Interviewer: The target is a PEP-CTERM protein-sorting domain-containing protein from the Telluria group. The site is a face of beta strands and the adjoining loops.

Target sequence: MTKLIKYCLAAALAFGSAQASAGYIDLSQVQDVSAVLEEASSYDFGHRIVTTAAPGAANNGFSDRYTFALTTSYQTNALMTSTLYSDNTGLVITGFNLRTGAGALVFAGSVNPLFDAADQAWEFAGDRALTSGSYYLEVTGYTTAADASYSGTLAINAVPEPTSLALMLGGLAVLGVAMRRRA

Starting minibinder: MEVIVIFIYGFKFDLFPIDVPDENAEDVDVELDFEGKTYRVRADLKKIDPKRKNPVVWVKREESQ

Here is the predicted structure of the unmutated complex.
């Protein structure tokens, strides 16, 4: 378990839609992590955001995507944290979602209330297996600091195809009925 | 100092606030109750960012019991 070797095919695409509007800066990145995720069973993701523009929601927003393809069925879990400094500046995360390649929501992240403020931790635990196909992890937010970051882990665990999972659950149900007859 | 330990066990996780009395400690041994079992882990404090309101330490993988 300590022997995860991670080779990231990191195409850090600086989102280049430079808009000629009042100070808007799009800090989004897109990374294709297909080559690493299935092989390593996890991917450590993150984005360090350094900006010289005045921090603020309208000026320093991002919608990051970590794209991947799955060749079989997996359960997934994900967790991230973001910077909040003692002066209350940092990254404000507004969403943490898993979507299909077409953009349909699969899992919505939720905040973990253990942190004091600014939704510094987001997580999801998939309640069903992902089937083979294209997906992306989406992290949305904005910065209120000149240099702040988020980091997290997306983990997958191979499972039987959903049809095979139904047979396994059916088997557990049969065992449950048998146990009830003996009690 | 309150530090948040982010404990990753396989593909599951939980978060644990701990109190670290010595702000200069390089590590701390803690017991974490996760899914009905107690894990003893060493949290490496050398990599925390002390400027954060909630410093975090990531602890991945199972430790032997």

How do they meet?

Designer: These structures and outcomes are computed, so they would need confirming by experiment. Binder Phe13, Leu15 and Trp58 gather around target Leu79, while Ile4 rests against target Leu114 and Phe115. A binder loop pairs its backbone with target Leu84 and Ser86. Throughout, Asp44 and residues numbered above 65 are the target's, and the rest are the binder's.

Interviewer: Briefly, what do tyrosine in place of Phe11 and histidine in place of Val56 do to binding?

Designer: They improve predicted binding, making this the running best. Tyr11 keeps the backbone hydrogen bond to target Asn77 and trades contact with Gln75 for Ala155. His56 still touches Phe115 and adds a hydrogen bond to Thr81, which valine's side chain cannot make. Either mutation could be responsible.

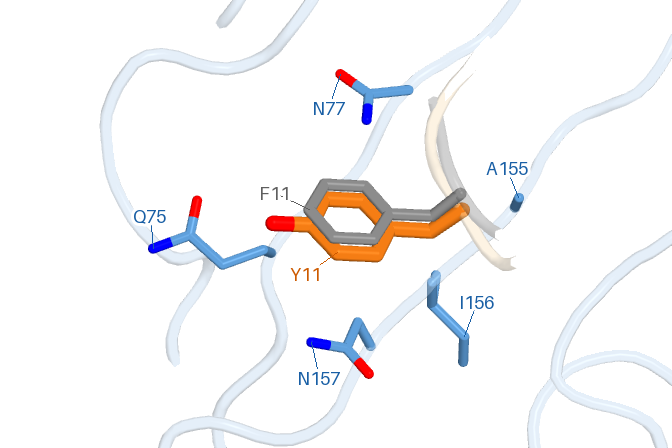
Tyrosine (orange) in place of Phe11 (gray), with target Gln75, Asn77, Ala155 and Asn157 (blue). Throughout, dashed lines are the polar contacts of just the one model drawn; the description keeps to bonds found in a majority of the models.

Interviewer: Would serine in place of both Tyr11 and Leu15 bind any differently from the running best?

Designer: Yes, more weakly, by prediction. Ser11 keeps the backbone bond but loses the ring's packing. Ser15 exchanges contact with target Leu114 and Phe115 for a hydrogen bond to Asn112, probably poor compensation for uncovering hydrophobic surface.

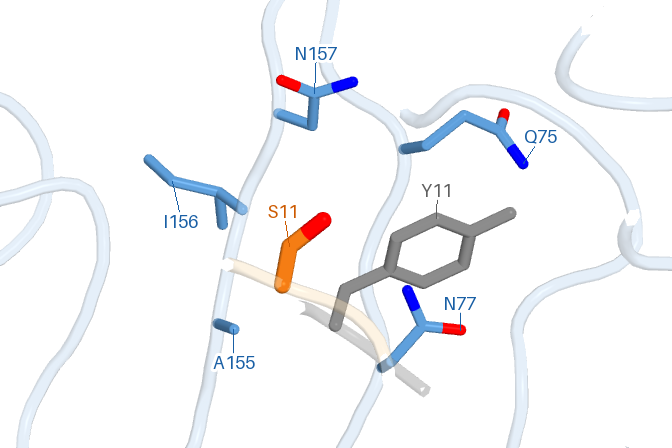
Serine in place of Tyr11, with target Asn77, Ala155 and Asn157.

Interviewer: Asparagine in place of Ile6 and threonine in place of Arg52: gain, loss, or wash?

Designer: A large predicted loss. Asn6 brings a polar amide against hydrophobic target Leu79, which may be costly. Thr52 keeps arginine's contact with Tyr85 but not Thr83, and His56 loses its hydrogen bond.

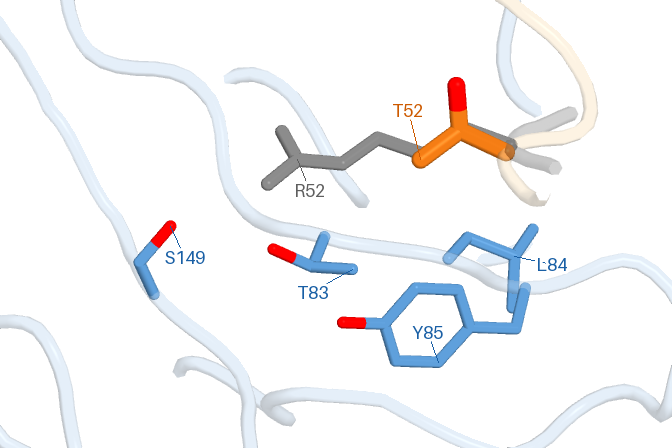
Threonine in place of Arg52, with target Thr83, Leu84 and Tyr85.

Interviewer: How do phenylalanine in place of Leu15 and aspartate in place of Asn54 affect binding?

Designer: Essentially no effect is predicted, so neither is kept. Phe15 gains target Leu79 and Asn112 but leaves Leu114. Asp54 loses a hydrogen bond to Gln120 and sits near the like-charged Asp116. The effects may cancel.

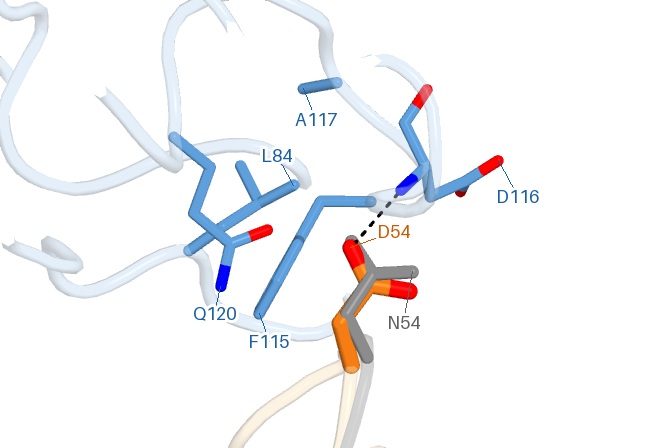
Aspartate in place of Asn54, with target Phe115, Asp116 and Gln120.

Interviewer: Would phenylalanine in place of Leu15 change binding when paired with glutamate in place of Lys51?

Designer: Yes, modelled binding is stronger, and both carry forward. Phe15 retains target Leu114 and Phe115 while adding Leu79 and Asn112, bridging strand and loop. Glu51 keeps the same backbone bond to Ser86. The ring is the visible gain, though the charge reversal could contribute.

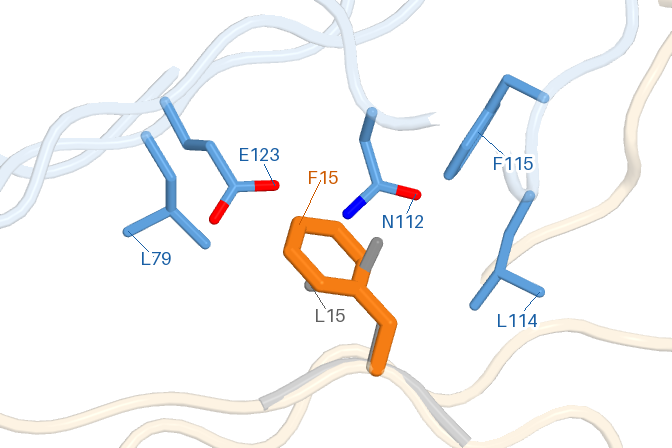
Phenylalanine in place of Leu15, with target Leu79, Asn112, Leu114 and Phe115.

Interviewer: Leucine in place of Ile4, phenylalanine in place of Pro17, asparagine in place of Arg52 and serine in place of His56: gain, loss, or wash?

Designer: A large computed loss. Leu4 loses target Leu114, which position 17 still touches. Asn52 gives up packing against Thr83 and Tyr85. Ser56 still hydrogen-bonds to Thr81 but leaves Phe115, as does binder Phe15. Thinner packing may explain it.

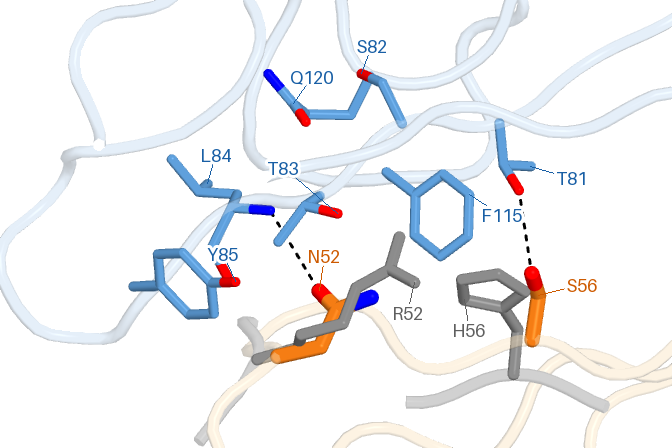
Asparagine in place of Arg52 and serine in place of His56, with target Thr81, Tyr85 and Phe115.

Interviewer: What about tyrosine in place of Ile8, phenylalanine in place of Tyr11, tryptophan in place of Phe13 and arginine in place of Asn54?

Designer: They impair predicted binding. Phe11 touches more of the target, and Tyr8, Trp13 and Arg54 hydrogen-bond to Asn77, Glu123 and the Leu114 backbone, respectively. However, position 8 stops packing against Thr153 and position 54 against Phe115, which may outweigh those additions.

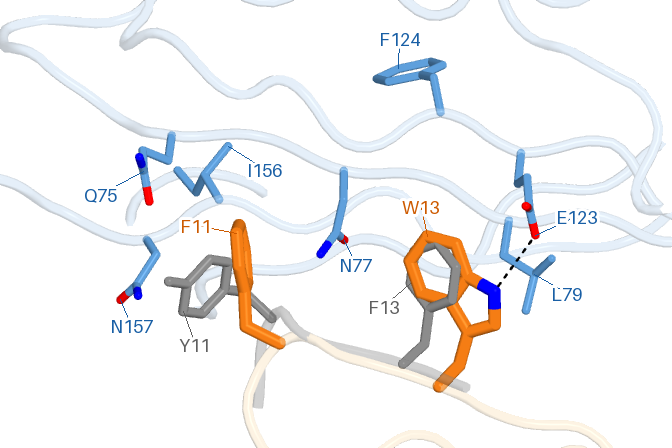
Phenylalanine in place of Tyr11 and tryptophan in place of Phe13, with target Asn77, Leu79 and Glu123.

Interviewer: Would proline in place of Lys12, methionine in place of Phe15, phenylalanine in place of Lys53 and lysine in place of Asn54 alter binding?

Designer: Yes, it is expected to be far weaker. The binder cannot be placed reliably, so its new contacts are unknown. Proline may disrupt its strand, and phenylalanine cannot reproduce lysine's hydrogen bond to target Asn88.

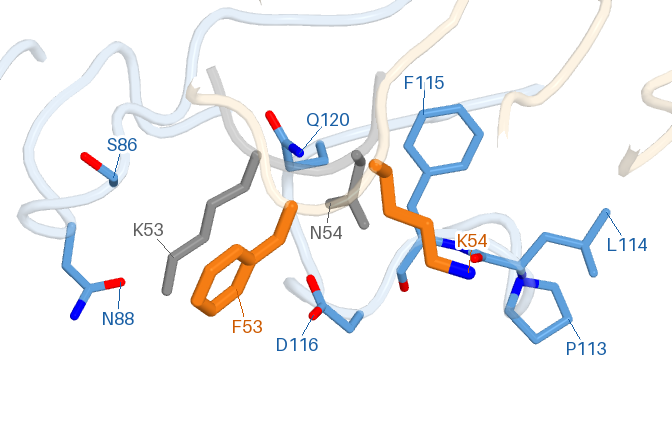
Phenylalanine in place of Lys53 and lysine in place of Asn54, overlaid on the earlier pose, with target Asn88 and Phe115.

Interviewer: Tyrosine in place of Asn54 and glutamine in place of Trp58: gain, loss, or wash?

Designer: A large modelled loss. Tyr54 adds contacts with target Leu84 and Asp116. But Trp58 covers Leu79, Met80, Thr81 and Gly152, whereas Gln58 only grazes the surface. Losing that broad ring is the likelier cause.

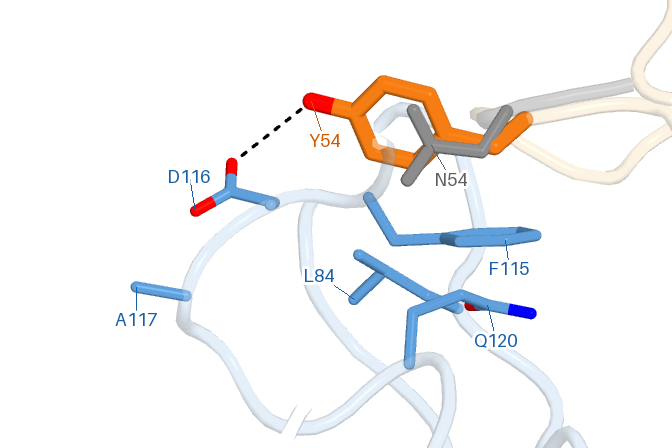
Tyrosine in place of Asn54, with target Leu84, Phe115 and Asp116.

Interviewer: Briefly, leucine in place of Phe13 and methionine in place of Phe15?

Designer: They impair computed binding. Leu13 loses target Glu123, and Met15 trades Leu114 for Ala121. Both still touch Leu79, suggesting that shape matters as well as hydrophobicity.

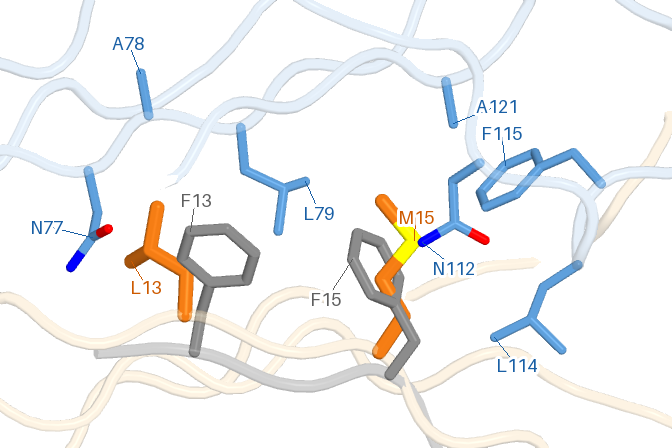
Leucine in place of Phe13 and methionine in place of Phe15, with target Leu79, Leu114 and Ala121.

Interviewer: Would asparagine in place of Phe13 and phenylalanine in place of Lys53 make a difference?

Designer: Yes, predicted binding is far weaker, and no dependable arrangement emerges. The pair removes a ring from target Leu79 and a hydrogen-bond donor from Asn88, and either could matter.

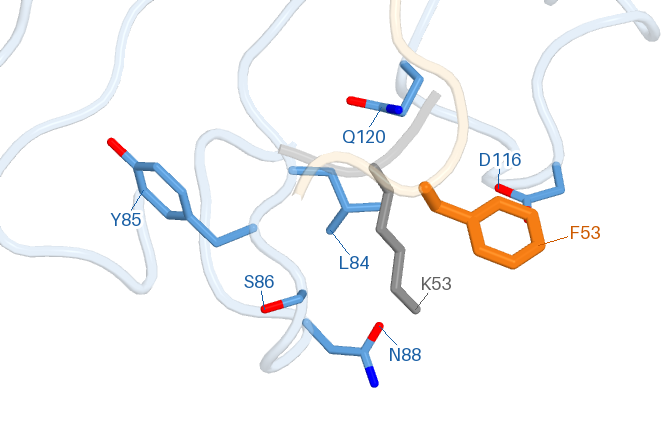
Phenylalanine in place of Lys53, overlaid on the earlier pose, with target Leu84, Ser86 and Asn88.

Interviewer: Arginine in place of Lys12, serine in place of Asp27, glutamine in place of Arg52 and proline in place of Ser64: gain, loss, or wash?

Designer: A predicted gain, and all four join the running best. Gln52 loses arginine's bond to the target Ser82 backbone but packs along Leu84 as well as Thr83 and Tyr85. Position 12 still only brushes Asn77, and positions 27 and 64 make no lasting contact. This trial cannot separate their contributions.

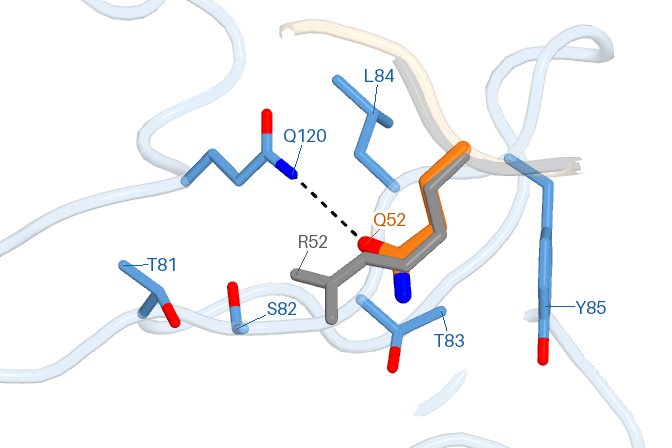
Glutamine in place of Arg52, with target Ser82, Thr83, Leu84 and Tyr85.

Interviewer: What do histidine in place of Ile8 and leucine in place of Lys53 do?

Designer: They greatly impair modelled binding. His8 lacks isoleucine's packing against target Leu79 and Thr153. Leu53 preserves the backbone pairing with Leu84 but loses hydrogen bonds to Asn88 and Gln120.

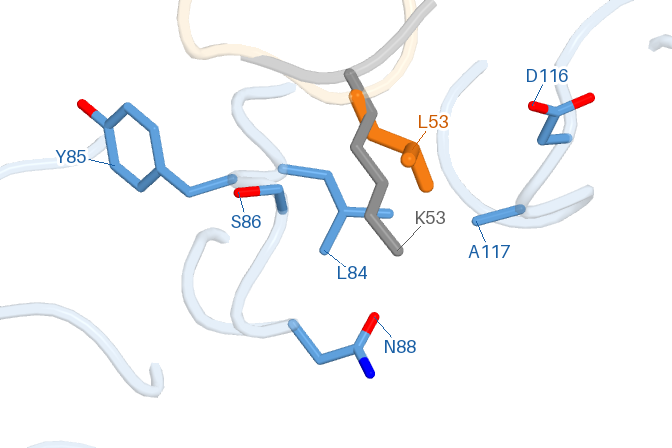
Leucine in place of Lys53, with target Leu84, Asn88 and Asp116.

Interviewer: Would glycine in place of Ile8, with leucine in place of Lys53, differ from the running best?

Designer: Yes, it is predicted to bind far more weakly. Gly8 has no side chain to pack, and Leu53 loses the same bonds. Leucine is the shared suspect, but both trials also remove Ile8.

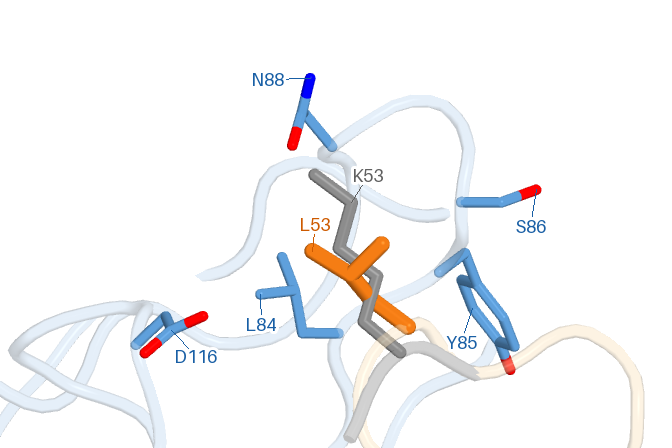
Leucine in place of Lys53, with target Leu84, Ser86 and Asn88.

Interviewer: Alanine in place of Ile4, glutamate in place of Ile6, isoleucine in place of Phe13 and methionine in place of Lys60: gain, loss, or wash?

Designer: A large computed loss, with no trustworthy placement. Possible causes include smaller hydrophobic side chains, a charge near target Leu79, and removal of the salt bridge to target Asp44.

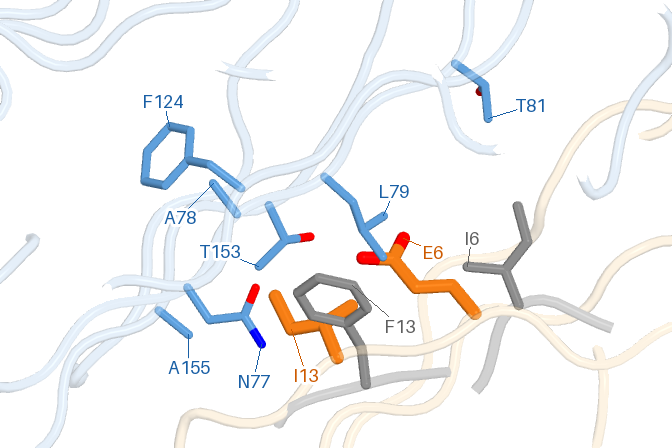
Isoleucine in place of Phe13 and glutamate in place of Ile6, with target Asn77, Leu79 and Thr81.

Interviewer: Briefly, methionine in place of Phe13 and tyrosine in place of Phe15?

Designer: They impair predicted binding. Tyr15 keeps the ring's contacts and adds target Leu114. Met13, like leucine earlier, loses Glu123, which points tentatively to position 13.

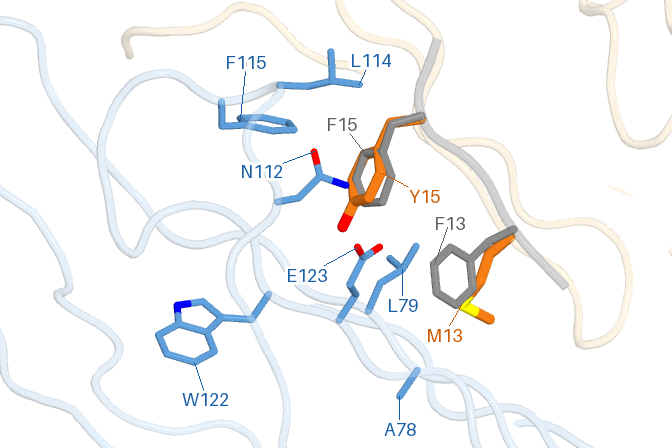
Methionine in place of Phe13 and tyrosine in place of Phe15, with target Leu79, Leu114 and Glu123.

Interviewer: Would tryptophan in place of Phe15 and serine in place of Lys60 change binding?

Designer: No, expected binding is essentially unchanged, and the running best stays. Trp15 adds target Thr81, Ala121 and a hydrogen bond to Glu123, while Ser60 gives up the Asp44 salt bridge. These may offset each other, or both may matter little.

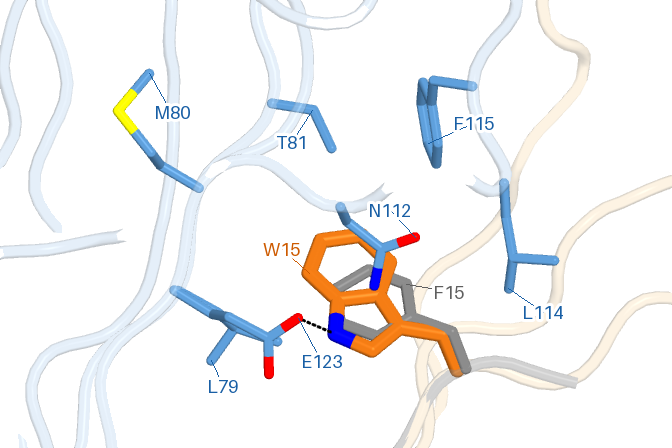
Tryptophan in place of Phe15, with target Leu79, Thr81 and Glu123.

Interviewer: Tryptophan in place of Phe13 and glutamine in place of Glu51: gain, loss, or wash?

Designer: A modelled loss. Trp13 exchanges packing against target Glu123 for a hydrogen bond to it. Gln51 keeps the Ser86 bonds but loses Tyr85 contact. The contacts don't settle which matters.

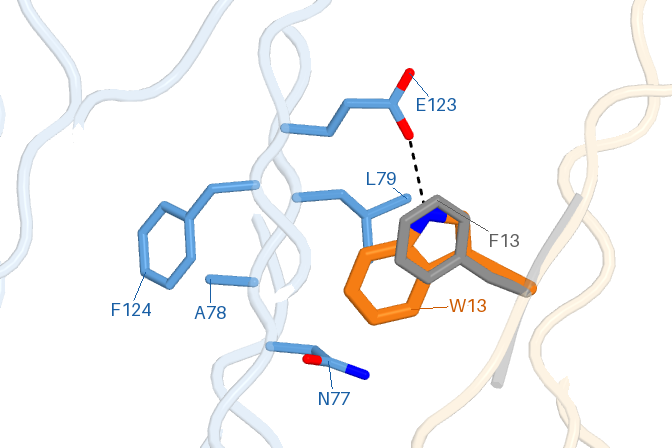
Tryptophan in place of Phe13, the old binder overlaid on the new pose, with target Asn77, Leu79 and Glu123.

Interviewer: Which design is best overall?

Designer: The one carrying Tyr11, Arg12, Phe15, Ser27, Glu51, Gln52, His56 and Pro64. It is predicted to bind far better than the start, with a confidently modelled interface.

Final sequence: MEVIVIFIYGYRFDFFPIDVPDENAESVDVELDFEGKTYRVRADLKKIDPEQKNPHVWVKREEPQ

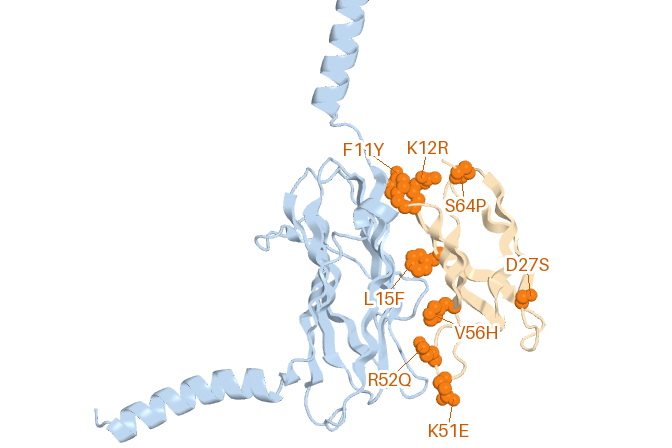
The final complex, target pale blue and binder pale orange, with side chains that differ from the start as orange spheres.

Interviewer: What does this target want from a binder?

Designer: The predictions favor hydrophobic cover over target Leu79, Leu114 and Phe115, with isoleucines at binder positions 4 and 8, phenylalanine at 13, an aromatic ring at 15 and tryptophan at 58. Around these, they favor Tyr11 beside target Asn77, His56 against Thr81, and Glu51, Gln52 and Lys53 along the target loop, with lysine reaching Asn88.

Because the mutations come in groups, individual preferences are inferences. Still, the predictions argue against replacing Phe13 or Lys53, putting polar side chains at 6 or 8, shrinking Trp58, or giving up broad packing for an extra hydrogen bond.